Shaping a minibinder against Cmr5

The target was Cmr5 from Clostridium, a protein associated with the CRISPR type III-B/RAMP module. The site was a helical surface where aromatic and aliphatic side chains lay among positively charged arginines and lysines.

The target sequence, possibly one domain of the protein: MDNKSRIIDLNRKRAITSYINLKRFLKDCNINDNNKKRMRSCCRKLPLLIKNNGLLNTLNFIKEKDNGKNEFSYLYSWIEDWLNRIEDDHGGDIIKKLVTLDNSGYYIYTKEAIQISIWYKRHAESMIAEAM

The starting binder, 63 residues long: MRAALKRLSRRLFRRIHRAWDRYQESGLGDEEVKALILALFDQYVITILAIDALDGDDDFFDD

Computed backbone of the complex, before any changes:
């Protein structure tokens, strides 16, 4: 598979995964309209939050707000599950993983988190209406 | 043309959204609709990457 085909395939996987995850969140009967509004806001800010504050700080911030059943619970789980696929660490603790990485490993994980967060931002803006 | 690509991307996304709803209503059993969704996502991703390249946000092509 050539490099152009690999880039397209990876972005297809990012786009499909983020779409399915957002669709599932929006269909959850325990998620109210305030949860949806905050998810839209979080997804819109996420790429810059990672870029400006770093991946580890961003994950710690989300986890601090995670109560097990809110938008932050979903968002943390999505990023953790996605990043764990990089080295097939299914079910792993992403924060524990990140603190063991050298600089080049941490950069790879951070770059990937930014890339899928751009798809989450794009999808959230399209799928979650903001009445203006 | 950038504006034409943006219009295409919005049309593709609406089609994806409708097709996904049909797929869910089928209990995730309609393989023909699943294949349509995947084909639409392929077109959508290519369109988005082309828009990003025109806007100078082509990090996806450099990775």
């Amino acid at each position: 598979m050539d490099n152009k085909s690999r880039i397209i395939d990876l972005n297809r996987k990012r786009a499909i995964t983020s779409y399915i995850n957002l669709k599932r969140f929006l269909k959850d009967c325990n998620i109210n309209d305030n949860n949806k509004k905050r998810m839209r806001s979080c997804c819109r800010k996420l790429p810059l939050l990672i870029k400006n504050n770093g991946l580890l700080n961003t994950l710690n911030f989300i986890k601090e707000k995670d109560n097990g059943k809110n938008e932050f619970s979903y968002l943390y789980s999505w990023i953790e599950d996605w990043l764990n696929r990089i080295e097939d660490d299914h079910g792993g603790d992403i924060i524990k993983k990140l603190v063991t990485l050298d600089n080049s490993g941490y950069y790879i994980y951070t770059k990937e988190a930014i890339q899928i967060s751009i798809w989450y931002k794009r999808h959230a803006e399209s799928m979650i209406a903001e009445a203006m | 043309m950038r504006a034409a690509l943006k219009r295409l991307s919005r049309r593709l996304f609406r089609r994806i959204h409708r097709a996904w709803d049909r797929y869910q209503e089928s209990g995730l059993g309609d393989e023909e609709v699943k294949a349509l969704i995947l084909a639409l996502f392929d077109q959508y991703v290519i369109t988005i990457l082309a828009i990003d390249a025109l806007d100078g946000d082509d990090d996806f092509f450099d990775d």

The binder's first helix lay against the target's Tyr19 and Lys23, and its second ran past Ile8, Arg12, Trp119 and Arg122. Each candidate was built from the best design so far, called the template, and compared with it. All structures and changes in binding were computed, and none was measured.

The first candidate changed isoleucine 46 to valine and ranked level with the template. Both side chains rested on the target's Ile8 from the second helix, so the extra carbon seemed dispensable. The template kept its isoleucine.

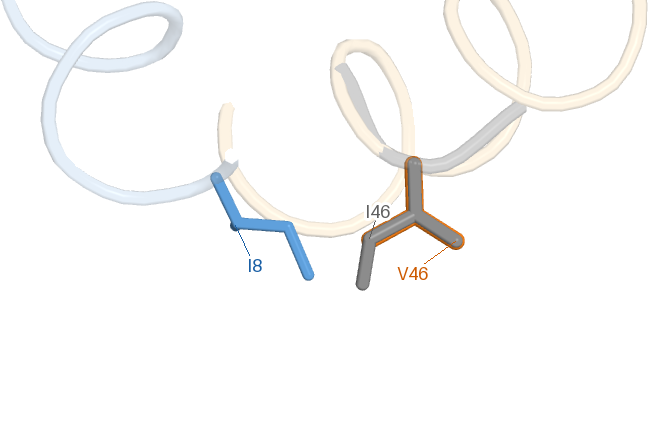
Isoleucine 46 to valine beside the target's Ile8, with the old side chain gray, the new one orange and the target blue. Here and below, any dashes link polar atoms that lie close in one sampled model; only those that persist from model to model count as bonds in the text.

Changing phenylalanine 60 to valine also left predicted affinity about the same. Neither residue made steady contact from the third helix. The binder's His17 gained packing against the target's Tyr19 and Met127, but the template stood.

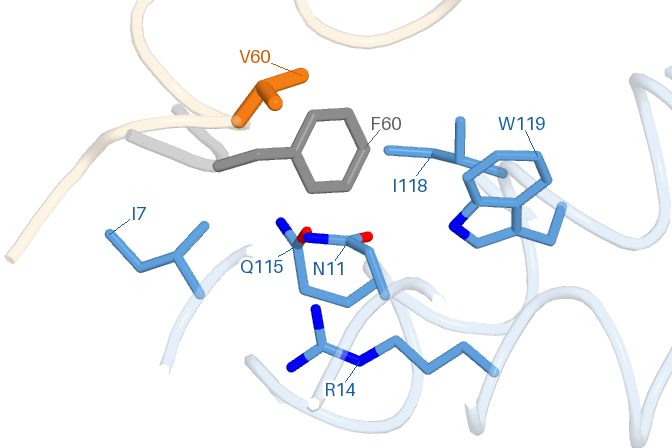
Phenylalanine 60 to valine, with target residues including Gln115, Ile118 and Trp119.

A candidate combining isoleucine 48 and leucine 49 to glutamine, aspartate 52 to glutamate and phenylalanine 60 to aspartate ranked far worse. It could not be placed reliably on the target. In the template, Ile48 had covered the target's Trp119 and Arg122, and Leu49 its Ile8 and Asn11, so polar replacements may have spoiled a hydrophobic face.

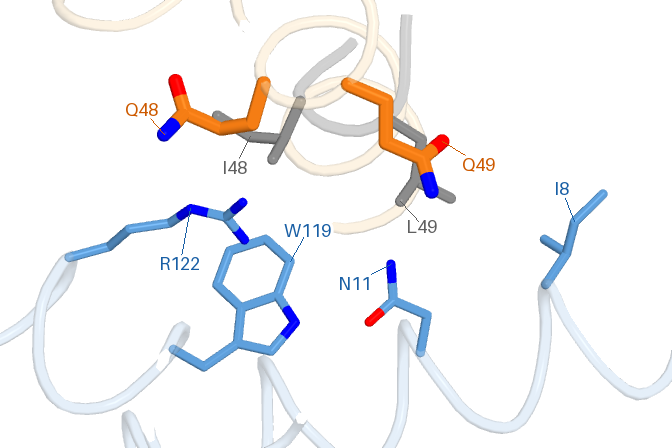
Isoleucine 48 and leucine 49 to glutamine, near the target's Ile8, Asn11, Trp119 and Arg122.

Histidine 17 to serine, aspartate 21 to asparagine, phenylalanine 41 to serine and aspartate 42 to alanine were together expected to reduce affinity sharply. The binding geometry became uncertain. Gone were the acids that had paired with the target's Lys23 and Arg12 and the ring that had covered its Ala15, Ile16 and Tyr19, and any of these losses could have mattered.

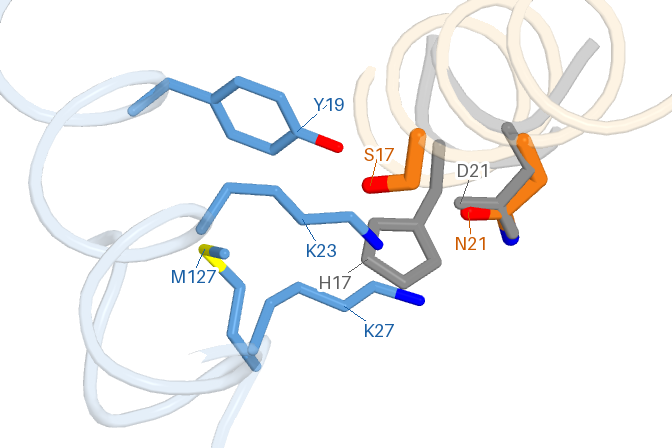
Histidine 17 to serine and aspartate 21 to asparagine, overlaid on the earlier pose near the target's Tyr19 and Lys23.

Next came phenylalanine 41 and tyrosine 44 to glutamine, aspartate 42 to glutamate and aspartate 59 to histidine, which scored far below the template. No trustworthy complex emerged. Glutamine probably could not replace the broad aromatic surfaces that Phe41 and Tyr44 had offered the target's Tyr19 and Trp119, respectively.

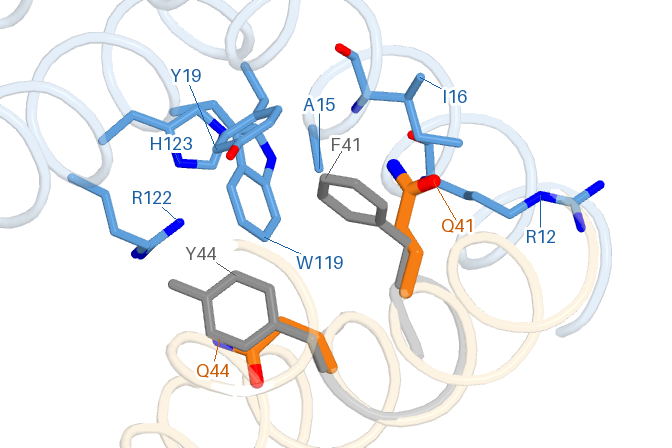
Phenylalanine 41 and tyrosine 44 to glutamine, overlaid on the earlier pose near the target's Ile16, Tyr19 and Trp119.

Tryptophan 20 to tyrosine, in the first helix, ranked better and became the template. Tyrosine lay against the target's Tyr19, Ile20 and Lys23, just as tryptophan had. The smaller ring may have fitted more comfortably, though the contacts did not explain the gain.

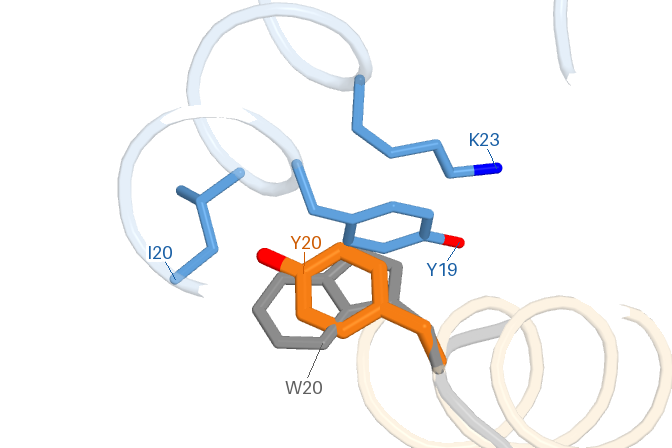
Tryptophan 20 to tyrosine among the target's Tyr19, Ile20 and Lys23.

Glutamine 24 to glutamate with aspartate 63 to asparagine was expected to enhance affinity, and both were carried forward. The binder's Gln24 had hydrogen bonded to the target's Lys27, whereas Glu24 formed salt bridges with that lysine and Lys23. At the binder's tail, Asn63 only grazed the target's Lys111. Charge pairing seemed the likelier cause, but neither substitution was tested alone.

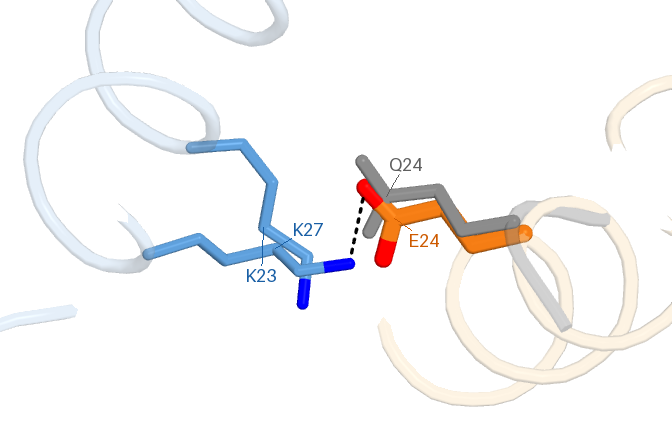
Glutamine 24 to glutamate beside the target's Lys23 and Lys27.

Histidine 17 to tryptophan, glutamate 24 to methionine, tyrosine 44 to isoleucine and aspartate 58 to asparagine were computed to be strongly unfavorable as a set. With no dependable placement, the cause stayed unclear. Methionine could not keep the new salt bridges, and tryptophan may have been too bulky where His17 had hydrogen bonded to the target's Tyr19.

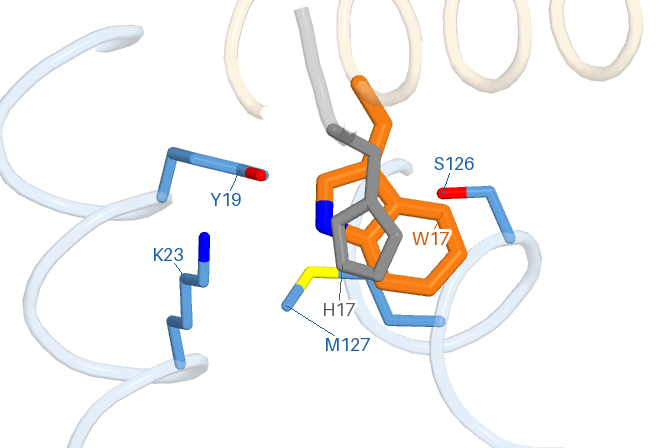
Histidine 17 to tryptophan, with the target's Tyr19, Lys23, Ser126 and Met127.

A candidate with aspartate 42 to tyrosine, isoleucine 48 to tryptophan, phenylalanine 60 to leucine and phenylalanine 61 to tyrosine scored above the template and replaced it. In the second helix, Tyr42 traded a salt bridge with the target's Arg12 for packing against its Ile8 as well as Arg12, while Trp48 offered a larger surface to the target's Trp119 and Arg122.

The third helix, previously almost detached, also engaged. Leu60 made a backbone hydrogen bond to the target's Gln115, and Tyr61 leaned on the target's Ile118 and hydrogen bonded to its Arg122. The broader interface plausibly helped, although no single substitution could be credited.

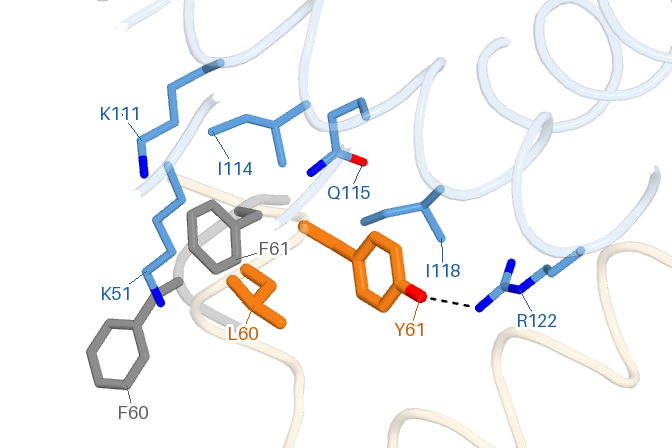
Phenylalanine 61 to tyrosine and phenylalanine 60 to leucine, near the target's Gln115, Ile118 and Arg122.

Phenylalanine 13 to lysine, tyrosine 20 to leucine, glutamate 24 to glutamine and asparagine 63 to lysine ranked far worse together. Lys13 found hydrogen bonds to the target's His123 and Ser126, but Leu20 no longer reached the target's Ile20 or Lys23, and Gln24 gave up the salt bridges. Lost aromatic packing and added positive charge near a basic surface may have outweighed the new bonds.

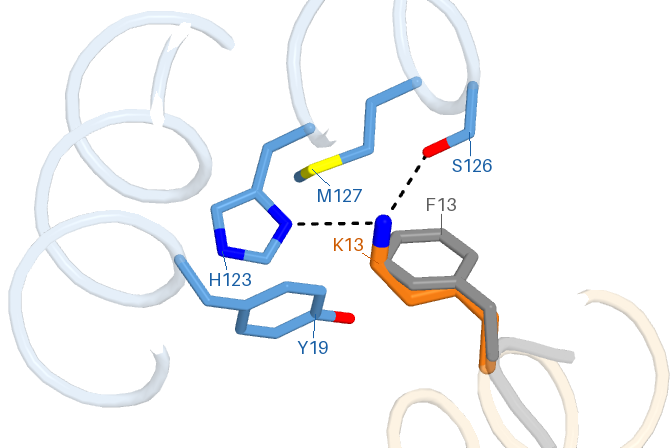
Phenylalanine 13 to lysine among the target's Tyr19, His123, Ser126 and Met127.

Pairing tryptophan 48 to leucine with leucine 49 to phenylalanine was expected to reduce affinity greatly. Leu48 still met the target's Trp119 and Arg122, though with a smaller side chain, and position 49 shifted from the target's Ile8 to Ile7. Farther away, the binder's Glu24 lost its bridge to the target's Lys23. Shape apparently mattered here, since both replacements were hydrophobic.

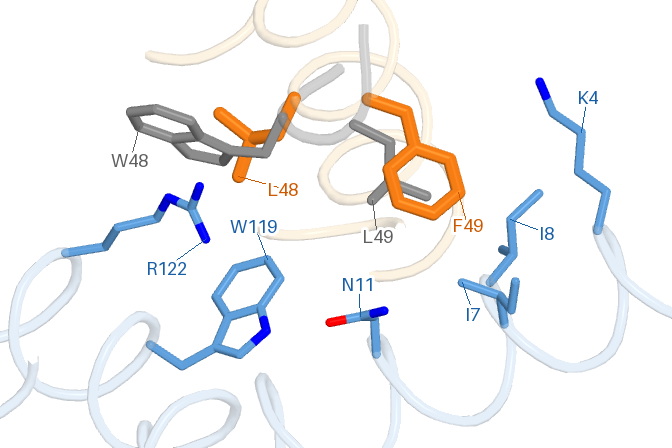
Leucine 49 to phenylalanine and tryptophan 48 to leucine, near the target's Ile7, Ile8, Trp119 and Arg122.

Glycine 29 to lysine with isoleucine 46 to alanine scored about even and was not kept. Position 29, in a loop, stayed clear of the target. Ala46 only brushed the target's Ile8, suggesting that the isoleucine's packing there contributed little.

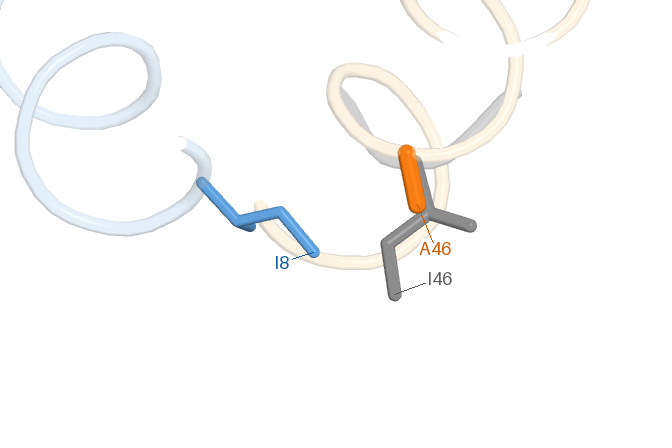
Isoleucine 46 to alanine beside the target's Ile8.

Tyrosine 44 to histidine plus leucine 49 to valine scored far below the template. His44 stayed against the target's Trp119, but the shorter Val49 lost hold of the target's Ile8, as did the binder's Ile46. The bridge from Glu24 to the target's Lys23 also disappeared. Reduced reach along the second helix may have loosened the whole fit.

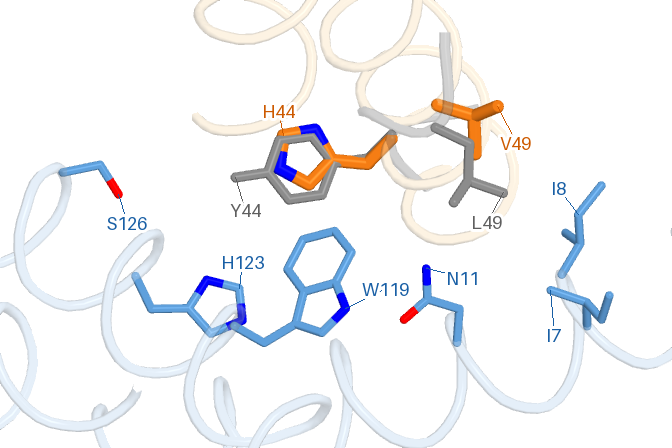
Tyrosine 44 to histidine and leucine 49 to valine, with target residues including Ile8 and Trp119.

Isoleucine 46 to methionine, tryptophan 48 to aspartate, aspartate 52 to glutamate and tyrosine 61 to threonine were computed to be highly unfavorable together. Asp48 gained a salt bridge to the target's Arg122, but position 52 lost its own, and Thr61 reached neither that arginine nor the target's Ile118. A relocated charge pair seemed poor compensation for the aromatic rings around the arginine.

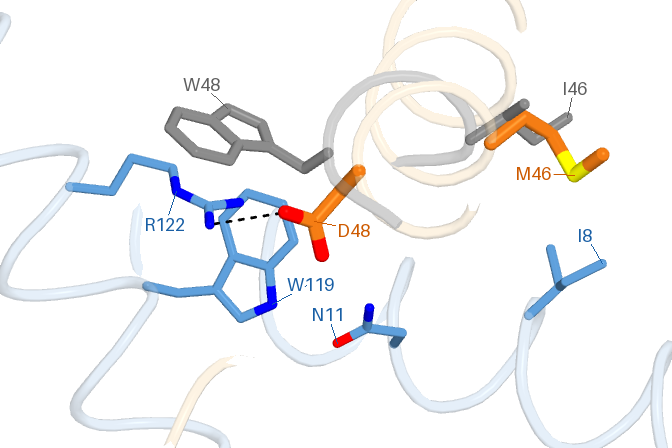
Tryptophan 48 to aspartate and isoleucine 46 to methionine, near the target's Ile8, Asn11, Trp119 and Arg122.

Aspartate 59 to glutamate with aspartate 62 to asparagine made no clear difference to the ranking, so the template stayed. Near the binder's end, Glu59 skimmed the target's Gln115, and position 62 moved its glancing contact from there to Lys111. Both were probably too peripheral to matter.

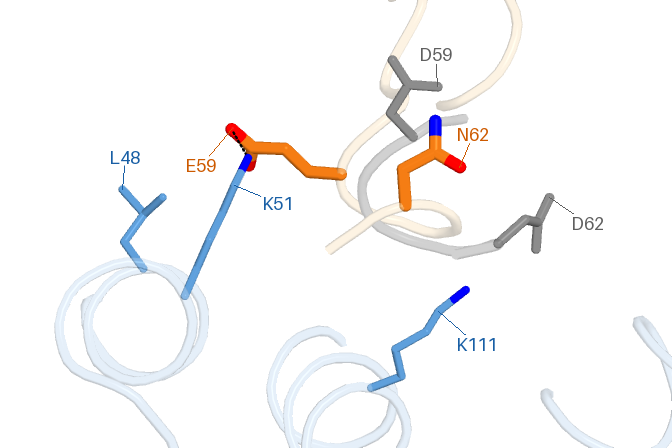
Aspartate 62 to asparagine and aspartate 59 to glutamate, with the old binder overlaid on the new pose near the target's Leu48, Lys51 and Lys111.

The candidate bearing tyrosine 20 to glutamate, leucine 38 to valine, tyrosine 44 to histidine and asparagine 63 to tryptophan ranked far worse. Its position on the target was unresolved. One plausible cost was losing the ring that had spanned the target's Tyr19, Ile20 and Lys23, and another was shrinking the ring against its Trp119.

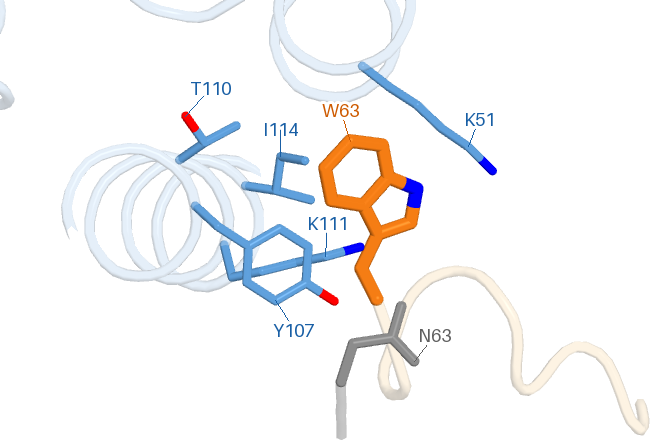
Asparagine 63 to tryptophan, overlaid on the earlier pose near the target's Tyr107, Lys111 and Ile114.

Alanine 39 to aspartate with isoleucine 46 to alanine was computed to be roughly neutral and was not adopted. Asp39, in the second helix, came just within reach of the target's Arg12 without forming a salt bridge. Ala46 again nearly let go of the target's Ile8 at no evident cost.

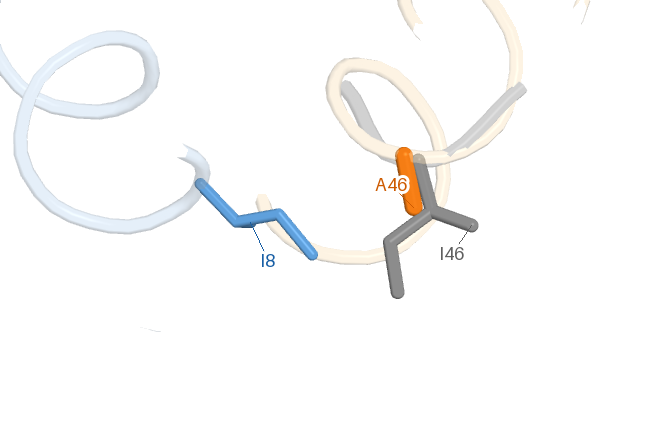
Isoleucine 46 to alanine, shown with the target's Ile8.

Arginine 18 to aspartate ranked alongside the template, which was retained. Neither side chain had a steady partner on the target, which probably explained why this first-helix position tolerated a charge reversal.

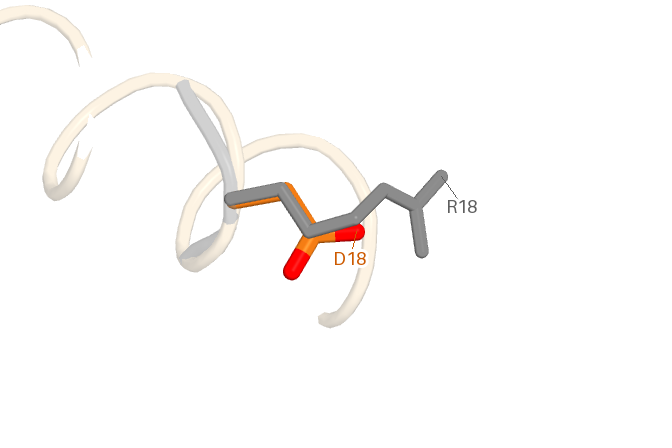
Arginine 18 to aspartate, with no target residue near enough to show.

The best design ranked far better than the start and had a confidently predicted interface. It carried the new binder residues Tyr20, Glu24, Tyr42, Trp48, Leu60, Tyr61 and Asn63.

Its sequence: MRAALKRLSRRLFRRIHRAYDRYEESGLGDEEVKALILALFYQYVITWLAIDALDGDDDLYDN

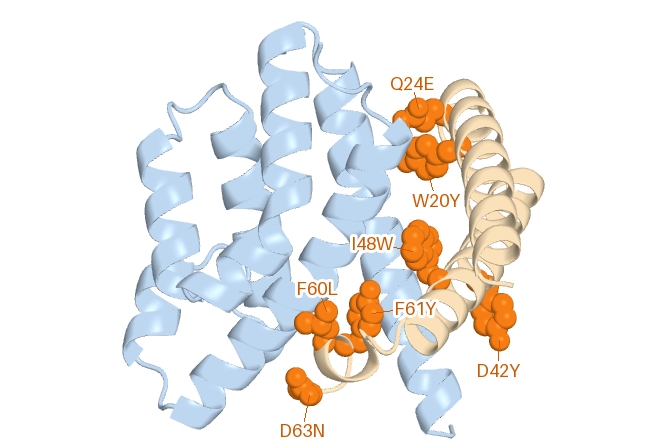
The final complex, with the target pale blue, the binder pale orange and the substituted side chains as orange spheres.

Overall, the predictions favored aromatic packing flanked by acids. Around the target's Tyr19, that meant binder residues Phe13, His17, Tyr20 and Phe41, with tyrosine at position 20 the only gain isolated by a single substitution. Around its Trp119 and Arg122, they favored the binder's Tyr44, Trp48 and Tyr61, and over its Ile8, the binder's Tyr42 and aliphatic Val45 and Leu49. Acids at binder positions 21, 24 and 52 matched the target's Lys23, Lys27 and Arg122.

Binder position 46 accepted smaller side chains, and positions 18, 29, 39, 59 and 62 tolerated the changes tried. The predictions argued against shrinking the interface rings, making the second helix's hydrophobic face polar, reshaping Leu49 or removing the acids facing the target's lysines, although each of these warnings came from substitutions made in groups.